# Reshaping a minibinder against a bacterial HEPN domain protein

The binder in this study covered a patch of helices and adjoining loops on a bacterial HEPN domain-containing protein. Aliphatic and aromatic side chains made up much of that surface, with acidic and basic residues among them.

Target sequence: MNRHIDWLRQAENDLLWAEHSLNGKFYAQTCFIAQQASEKALKAYCFHKGFDTVRTHSLFQIVKSLDENGDLEKNCRELDLYYISARYPDAFPSGAPFEILTEEQAQRALNSAQEIFSAIGKRLQNDNENS

Starting minibinder, 65 residues: MSELEKEFLKLIELAVKVVETNSEEDFKELLKLLEKVQKMFEDADPSDEAKEDLELVREIVEAMQ

Backbone model:
């Protein structure tokens, strides 16, 4: 089995974990896992295309290196922002300290990651149909 | 939480809002807040990770134009 296929299987498993975290109301963890899943999917696609490994955790920088635009790029930008906020201990001061990231924001992060995963899966399938 | 951290998190929150709404008025506020946070970073000595995070936010904001 190709190494990038193993990464996609890990990304899919991470998305299940992110959904579990969301259901448990662990919103920062949801955002963190969603980013990790998306990074794996994007890096798997980079390897498939023969591009060098990008030395960044930024989804936006990865998709720009792939010359991707539209919804894929938008989802990557959005998830990067949630990921940055989730790494700071006292995210957004507008609520209870441990509830700064909302369920809605975590759900959006999970949705963005699911869309990224689906878009990459479609691209990989299309590229392989003529192999 | 330091004032720098609070302003940086406000910057991220506003950037997300602009991505979601495409509000021109909020985008103008985002640019002003970005400039303010950049000046605050110059006056502080933040970690390399924080500098990288701000640079990424700046790149994302510029892509919105």
């Amino acid at each position: 089995m190709n190494r990038h296929i193993d990464w996609l299987r890990q990304a899919e498993n991470d998305l299940l974990w992110a959904e579990h975290s969301l259901n448990g109301k662990f919103y920062a963890q949801t955002c963190f896992i969603a980013q990790q899943a998306s990074e794996k999917a994007l890096k798997a696609y980079c390897f498939h295309k023969g591009f060098d490994t990008v030395r960044t955790h930024s989804l936006f920088q990865i998709v720009k290196s792939l010359d991707e635009n539209g919804d894929l790029e938008k989802n990557c930008r959005e998830l990067d922002l949630y990921y940055i906020s989730a790494r700071y201990p006292d995210a957004f001061p507008s609520g209870a300290p441990f509830e700064i990231l909302t369920e809605e924001q975590a759900q959006r992060a999970l949705n963005s990651a699911q869309e990224i995963f689906s878009a990459i899966g479609k691209r990989l399938q299309n590229d392989n149909e003529n192999s | 939480m330091s004032e720098l951290e609070k302003e940086f998190l406000k910057l991220i929150e506003l950037a997300v809002k602009v991505v979601e709404t495409n509000s021109e008025e909020d985008f103008k506020e985002l640019l002003k807040l970005l400039e303010k946070v950049q000046k605050m970073f110059e006056d502080a000595d933040p970690s390399d990770e924080a500098k990288e995070d701000l640079e990424l936010v700046r790149e994302i904001v510029e892509a919105m134009q």

The binder initially used two helices. From helix 1, F8, L9, I12, A15 and V16 covered target L81, Y82, I84, S85 and Y88, while E20 paired with target R108. From helix 3, E49 and D53 formed salt bridges with target R87, and L56, I60 and A63 added nonpolar contacts.

At each step, a script edited the parent sequence, meaning the best design so far. All structures and outcomes here were computed predictions, and none was confirmed by experiment.

## Step 1: V19R, E59M, A63W

Together, V19R, E59M and A63W underperformed the parent sequence in silico by a wide margin. V19 in helix 1 had rested against target E78, while in helix 3 E59 had hydrogen-bonded to target Q61 and A63 had touched target F60. The variant could not be placed reliably, so crowding by the larger side chains was only a possibility.

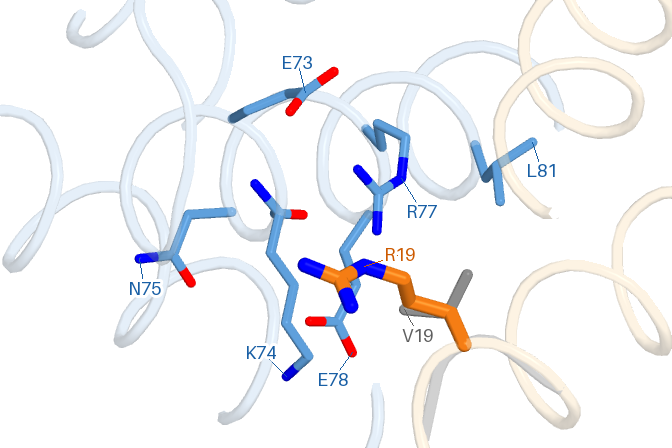
V19R laid onto the parent's pose, with the old side chain in gray, the new one in orange and target residues, including R77, E78 and L81, in blue. Here and below, any dashes link polar atoms that lie close in one sampled model; the description keeps to bonds found in a majority of the models.

## Step 2: I12N, E13I, E59F

The edits I12N, E13I and E59F underperformed in silico. In helix 1, I12 had covered target L81, I84 and S85; asparagine hydrogen-bonded to S85 but lost L81. Position 13 made no lasting contact either way, and F59 traded a hydrogen bond for packing against target F60 and Q61. Lost nonpolar coverage may have contributed.

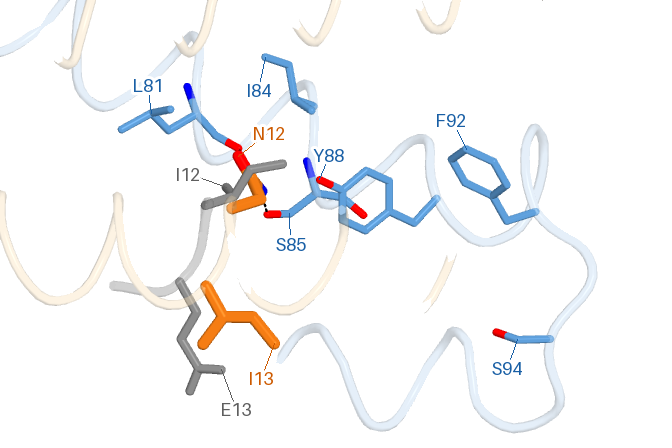
I12N and E13I with target L81, I84, S85 and F92.

## Step 3: D53I, V57Y, E59M

With D53I, V57Y and E59M in helix 3, the design underperformed in silico. I53 still touched target R87 but could not form aspartate's salt bridge. Y57 reached target L81, I84 and S85, while M59 gave up the hydrogen bond to target Q61. The binder shifted and lost E20's salt bridge to target R108, suggesting that the new packing did not repay the polar losses.

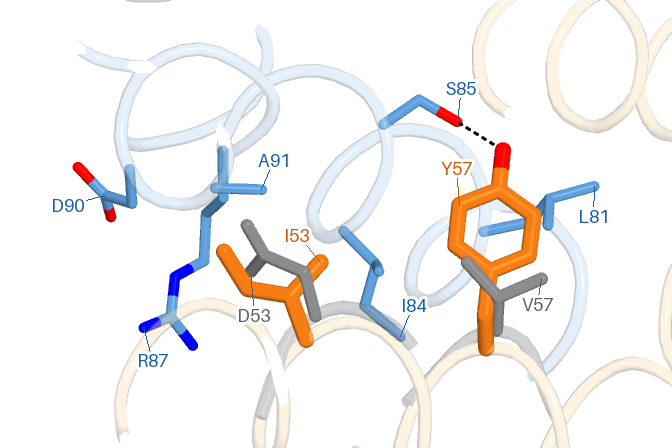
D53I and V57Y near target I84, S85 and R87, with the old binder laid onto the new pose.

## Step 4: L9E, V16I, D43N

Combining L9E, V16I and D43N gave a variant that heavily underperformed in silico. L9 had contacted target S85 and Y88, V16 had contacted target L81 and Y82, and D43 in helix 2 had no regular partner. A charge at position 9 may have suited that surface poorly, but no dependable pose emerged to check the idea.

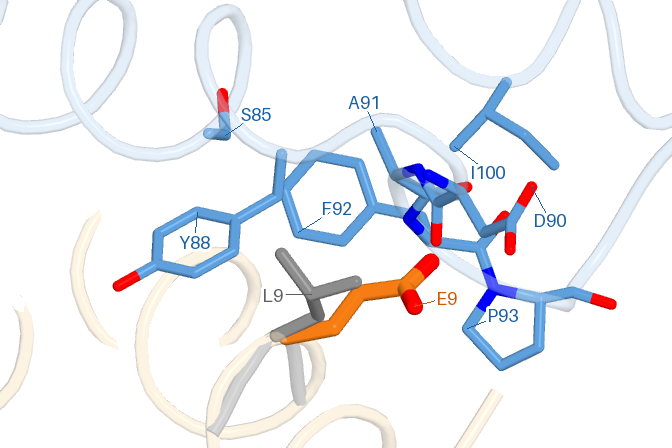
L9E laid onto the parent's pose, near target S85, Y88 and D90.

## Step 5: L9D, A15V

The pair L9D and A15V roughly matched the parent sequence in silico and was not kept. D9 left target S85 and Y88 for a salt bridge with target R77, and position 15 moved from target L81 to I84. Because the binder sat differently, the tie said little about either edit in the original arrangement.

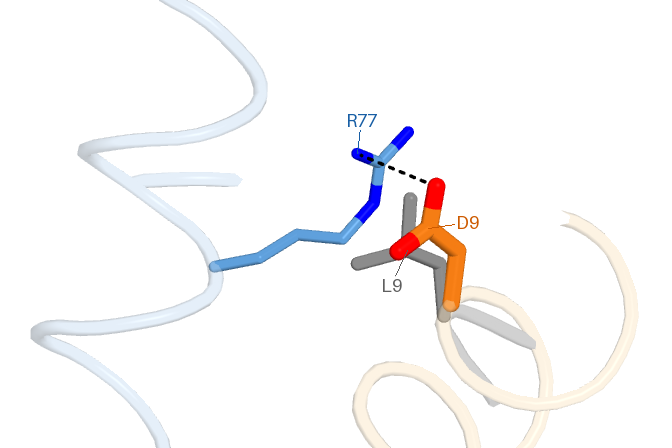
L9D and target R77, with the old binder laid onto the new pose.

## Step 6: L56T

On its own, L56T made little difference in silico, and the parent sequence stayed. In helix 3, leucine had touched target S58, D80 and I84, whereas the smaller, more polar threonine reached only I84. The other contacts appeared dispensable.

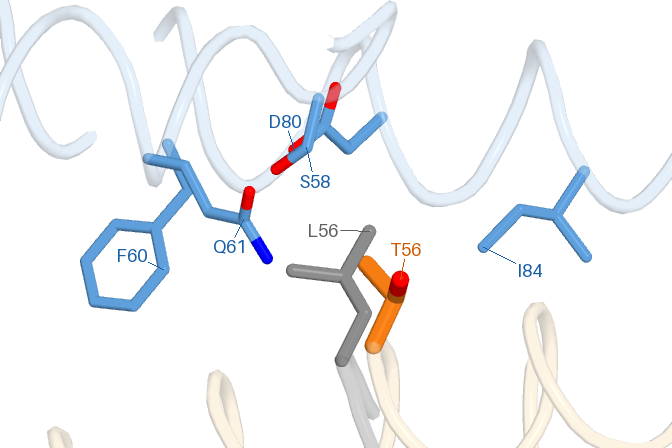
L56T with target S58, D80 and I84.

## Step 7: E13F

The single edit E13F outperformed the parent sequence in silico and was carried forward. Glutamate had found no consistent partner, but phenylalanine reached from helix 1 to target loop residues F92 and F98. Burying aromatic surfaces against each other probably explained the gain. Binder M1 also picked up target F92, and I12 picked up target Y88.

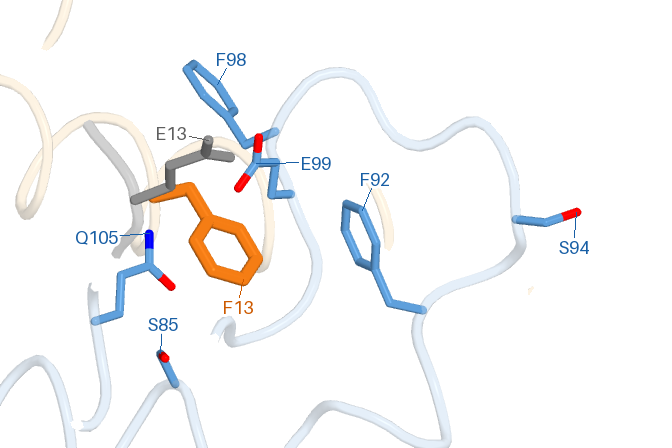
E13F with target F92, F98 and E99.

## Step 8: M1Y, F13L, E20G

A variant carrying M1Y, F13L and E20G came out level in silico and was set aside. At the binder's N terminus, Y1 lost target F92. L13 exchanged target F92 and F98 for I100, and G20 gave up the bonds to target Y82 and R108. Those polar links seemed nonessential, although new contacts, such as L9 against target A91, may have compensated.

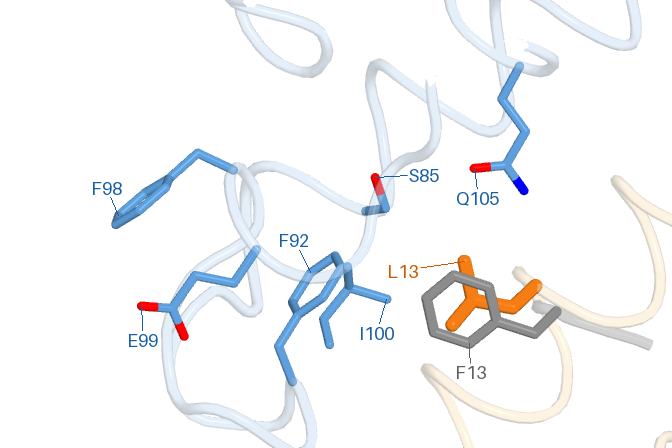
F13L with target F92, F98 and I100.

## Step 9: M1Y, I12F, L56A

In silico, M1Y, I12F and L56A together underperformed sharply. Y1 gained hydrogen bonds to the backbone of target A91 and F92, F12 kept isoleucine's partners, and A56 only grazed target I84. Bulk at position 12 or a gap at 56 could have been responsible, but the contacts did not settle it.

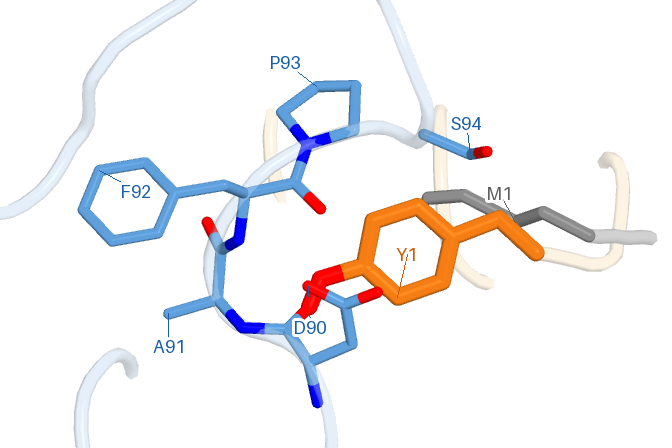
M1Y with target D90, A91, F92 and P93.

## Step 10: I12R, F13N, V19W

The helix 1 edits I12R, F13N and V19W greatly underperformed in silico. I12 had lain against target I84, S85 and Y88, F13 against target F92 and F98, and V19 against target E78. Polar replacements at 12 and 13 plausibly disrupted nonpolar packing, though the variant's placement was too uncertain to tell.

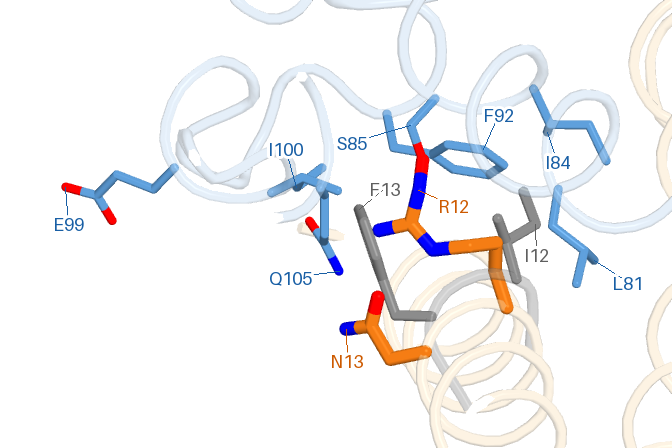
I12R and F13N with target I84, S85 and F92.

## Step 11: A50L, I60D

After A50L and I60D, the design underperformed badly in silico. In helix 3, L50 made fuller contact with target Y88. I60 had nestled against target F60, R77 and L81, but aspartate kept only R77 and sat close to target D80. Lost hydrophobic contact and repulsion between acids offered the likeliest explanation, although neither edit was tested alone.

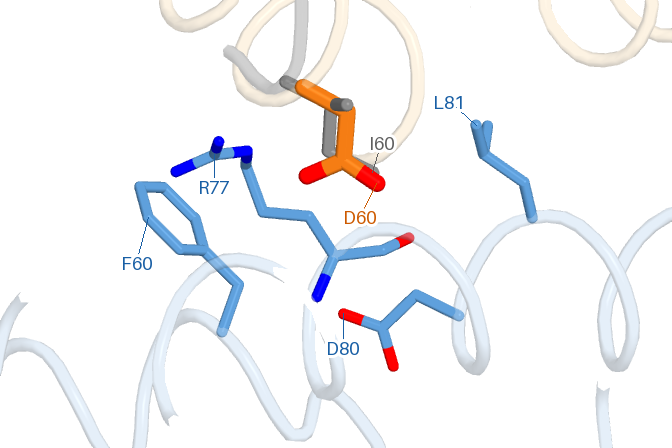
I60D with target F60, R77, D80 and L81.

## Step 12: V19K

V19K alone underperformed in silico by a large margin. Like valine, lysine lay against target E78, and it even added a salt bridge, so the contacts did not explain the drop. Arginine and tryptophan here had also accompanied large losses, suggesting that position 19 had little tolerance for big side chains.

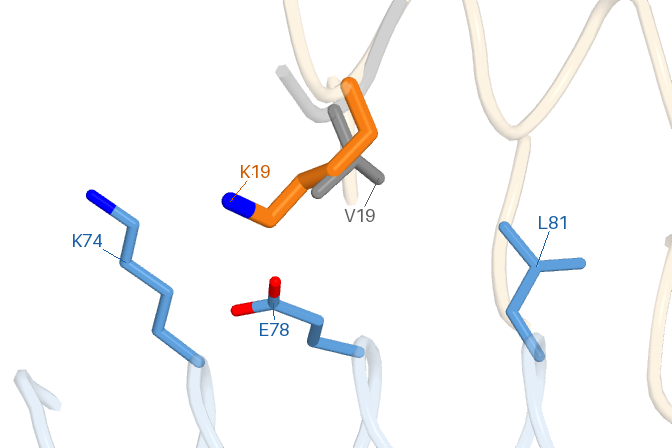
V19K with target K74, E78 and L81.

## Step 13: F13H, E20L

F13H with E20L performed on par with the parent sequence in silico and was not adopted. H13 kept target F92 but lost F98. L20 replaced glutamate's side-chain bonds with packing against target E104 and R108 and a hydrogen bond from its own backbone to R108. Again, the salt bridge at position 20 looked replaceable.

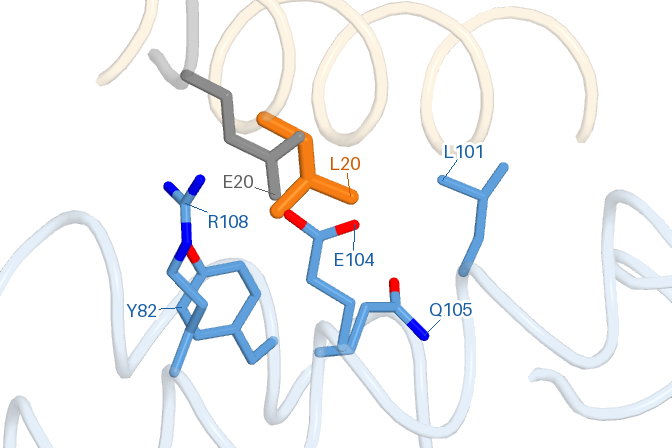
E20L with target Y82, E104 and R108.

## Step 14: A50M, L56Q

The helix 3 edits A50M and L56Q outperformed in silico, and both joined F13 in the parent sequence. Methionine settled against target Y88, which alanine had scarcely reached. Q56 kept target I84 while releasing S58, F60 and D80. A flexible nonpolar side chain against an aromatic ring was a plausible benefit, but the result belonged to the pair.

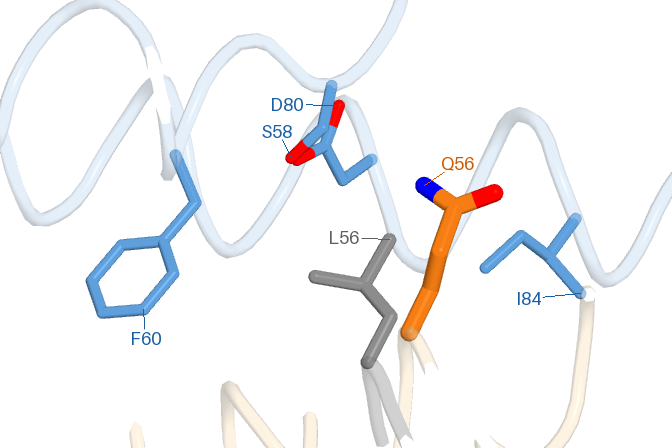
L56Q with target S58, F60, D80 and I84.

## Step 15: E5Y, L9Y, I12L

With E5Y, L9Y and I12L in helix 1, the design outperformed in silico and became the parent sequence. Y5 stayed against target Y88 and added a hydrogen bond to the backbone of target P89. L12 moved from target L81, I84 and S85 to Y88.

Where L9 had touched target S85, A91 and F92, Y9 spread across target Y88, P89, D90, F92, F98 and I100, hydrogen-bonding to the backbone of the last two. Tyrosine's ring and hydroxyl may have suited loops offering both nonpolar surface and free backbone groups, though no edit was isolated.

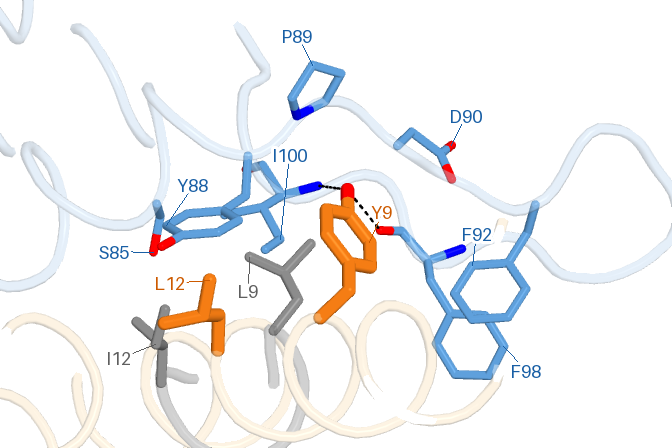
L9Y and I12L with target Y88, F92, F98 and I100.

## Step 16: F13Q, V19A, E49R

The combination of F13Q, V19A and E49R underperformed in silico. Q13 exchanged contact with target F98, E99 and I100 for a hydrogen bond to target Q105, while A19 still touched target E78. R49 put a positive charge beside target R87, where glutamate had formed a salt bridge. Either lost packing or repulsion could have contributed.

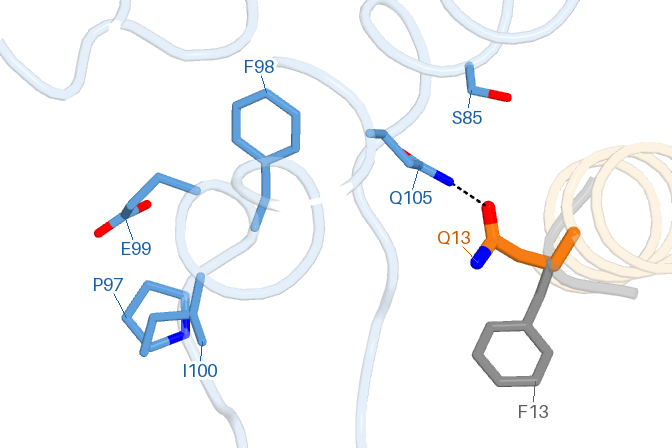
F13Q with target F98, E99, I100 and Q105.

## Step 17: F13Q

Tested by itself, F13Q underperformed the parent sequence in silico. Glutamine lost phenylalanine's hold on target F98, E99 and I100 without finding a stable replacement. One helical turn away, Y9 lost its contacts with target Y88 and F98, suggesting that F13 also helped seat its neighbor.

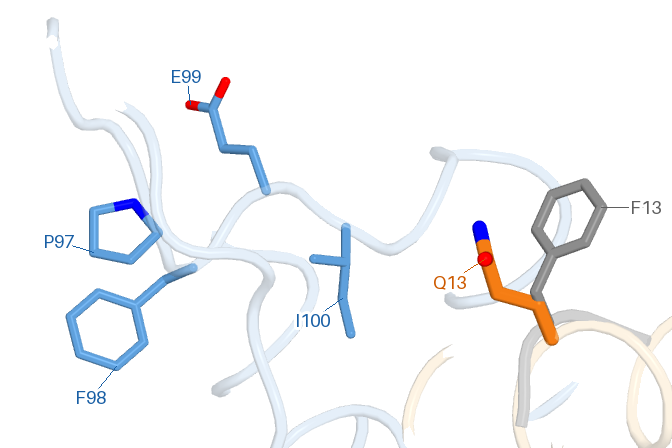
F13Q with target P97, F98, E99 and I100.

## Step 18: Y5F, A15V, E20D

Y5F, A15V and E20D together underperformed severely in silico. F5, lacking tyrosine's hydroxyl, lost both the backbone hydrogen bond to target P89 and the contact with target Y88. V15 still touched target L81, and D20 retained its bonds to target Q105 and R108. Binder K6 and Y9 also lost target F92, pointing to a looser modelled fit at the loop without proving which edit caused it.

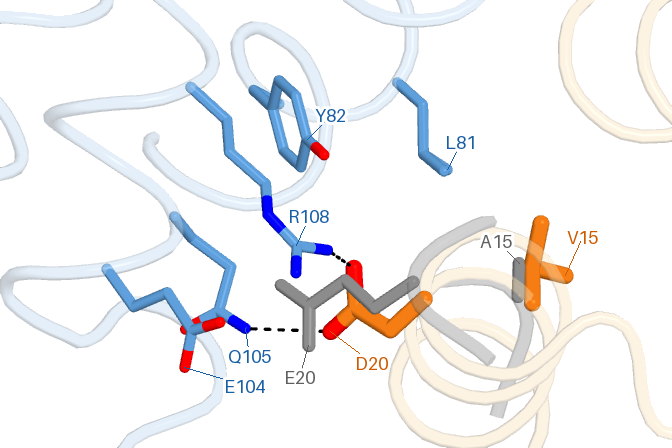
E20D and A15V with target L81, Q105 and R108.

## Step 19: E49I, M50A

The variant with E49I and M50A strongly underperformed in silico. I49 gave up the salt bridge to target R87, and A50 hardly reached target Y88. Binder Y5 also lost its hydrogen bond to target P89. Together, these helix 3 positions may have steadied the binder against the loop.

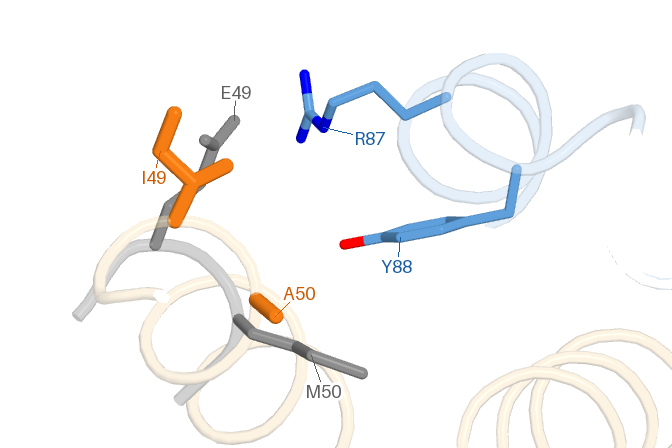
E49I and M50A with target R87 and Y88.

## The final design

The best design came from step 15 and far outperformed the starting minibinder in silico, with a confidently predicted interface. It carried E5Y, L9Y, I12L, E13F, A50M and L56Q.

Final sequence: MSELYKEFYKLLFLAVKVVETNSEEDFKELLKLLEKVQKMFEDADPSDEMKEDLEQVREIVEAMQ

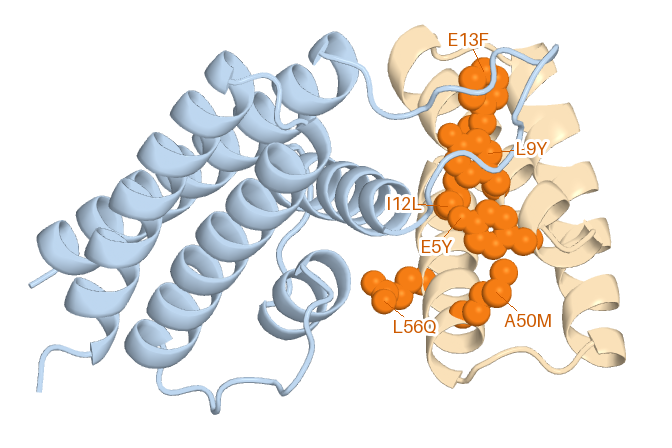
The final complex, with the target in pale blue, the binder in pale orange and side chains that differ from the start as orange spheres.

## What this target wants from a binder

The predictions favored aromatic side chains along helix 1, facing the target's loops. Phenylalanine at 13 had the cleanest support, beating glutamate and glutamine in single edits, although leucine and histidine were tolerated in combinations. Tyrosines at 5 and 9, introduced with leucine at 12, combined packing with hydrogen bonds to the target's backbone. Farther along, the favored designs kept compact nonpolar residues at 15, 16 and 19, over target L81, Y82 and E78.

On helix 3, the predictions favored acids at 49 and 53 beside target R87, methionine at 50 against target Y88, and isoleucine at 60 against target L81, all on evidence from grouped edits. Positions 20 and 56 appeared more permissive, with 56 accepting polar residues that still reached target I84.

The changes to avoid, by these predictions, were large side chains at 19, glutamine at 13 and, less certainly, polar residues at 12, loss of the hydroxyl at 5, and like charges beside target D80 or R87.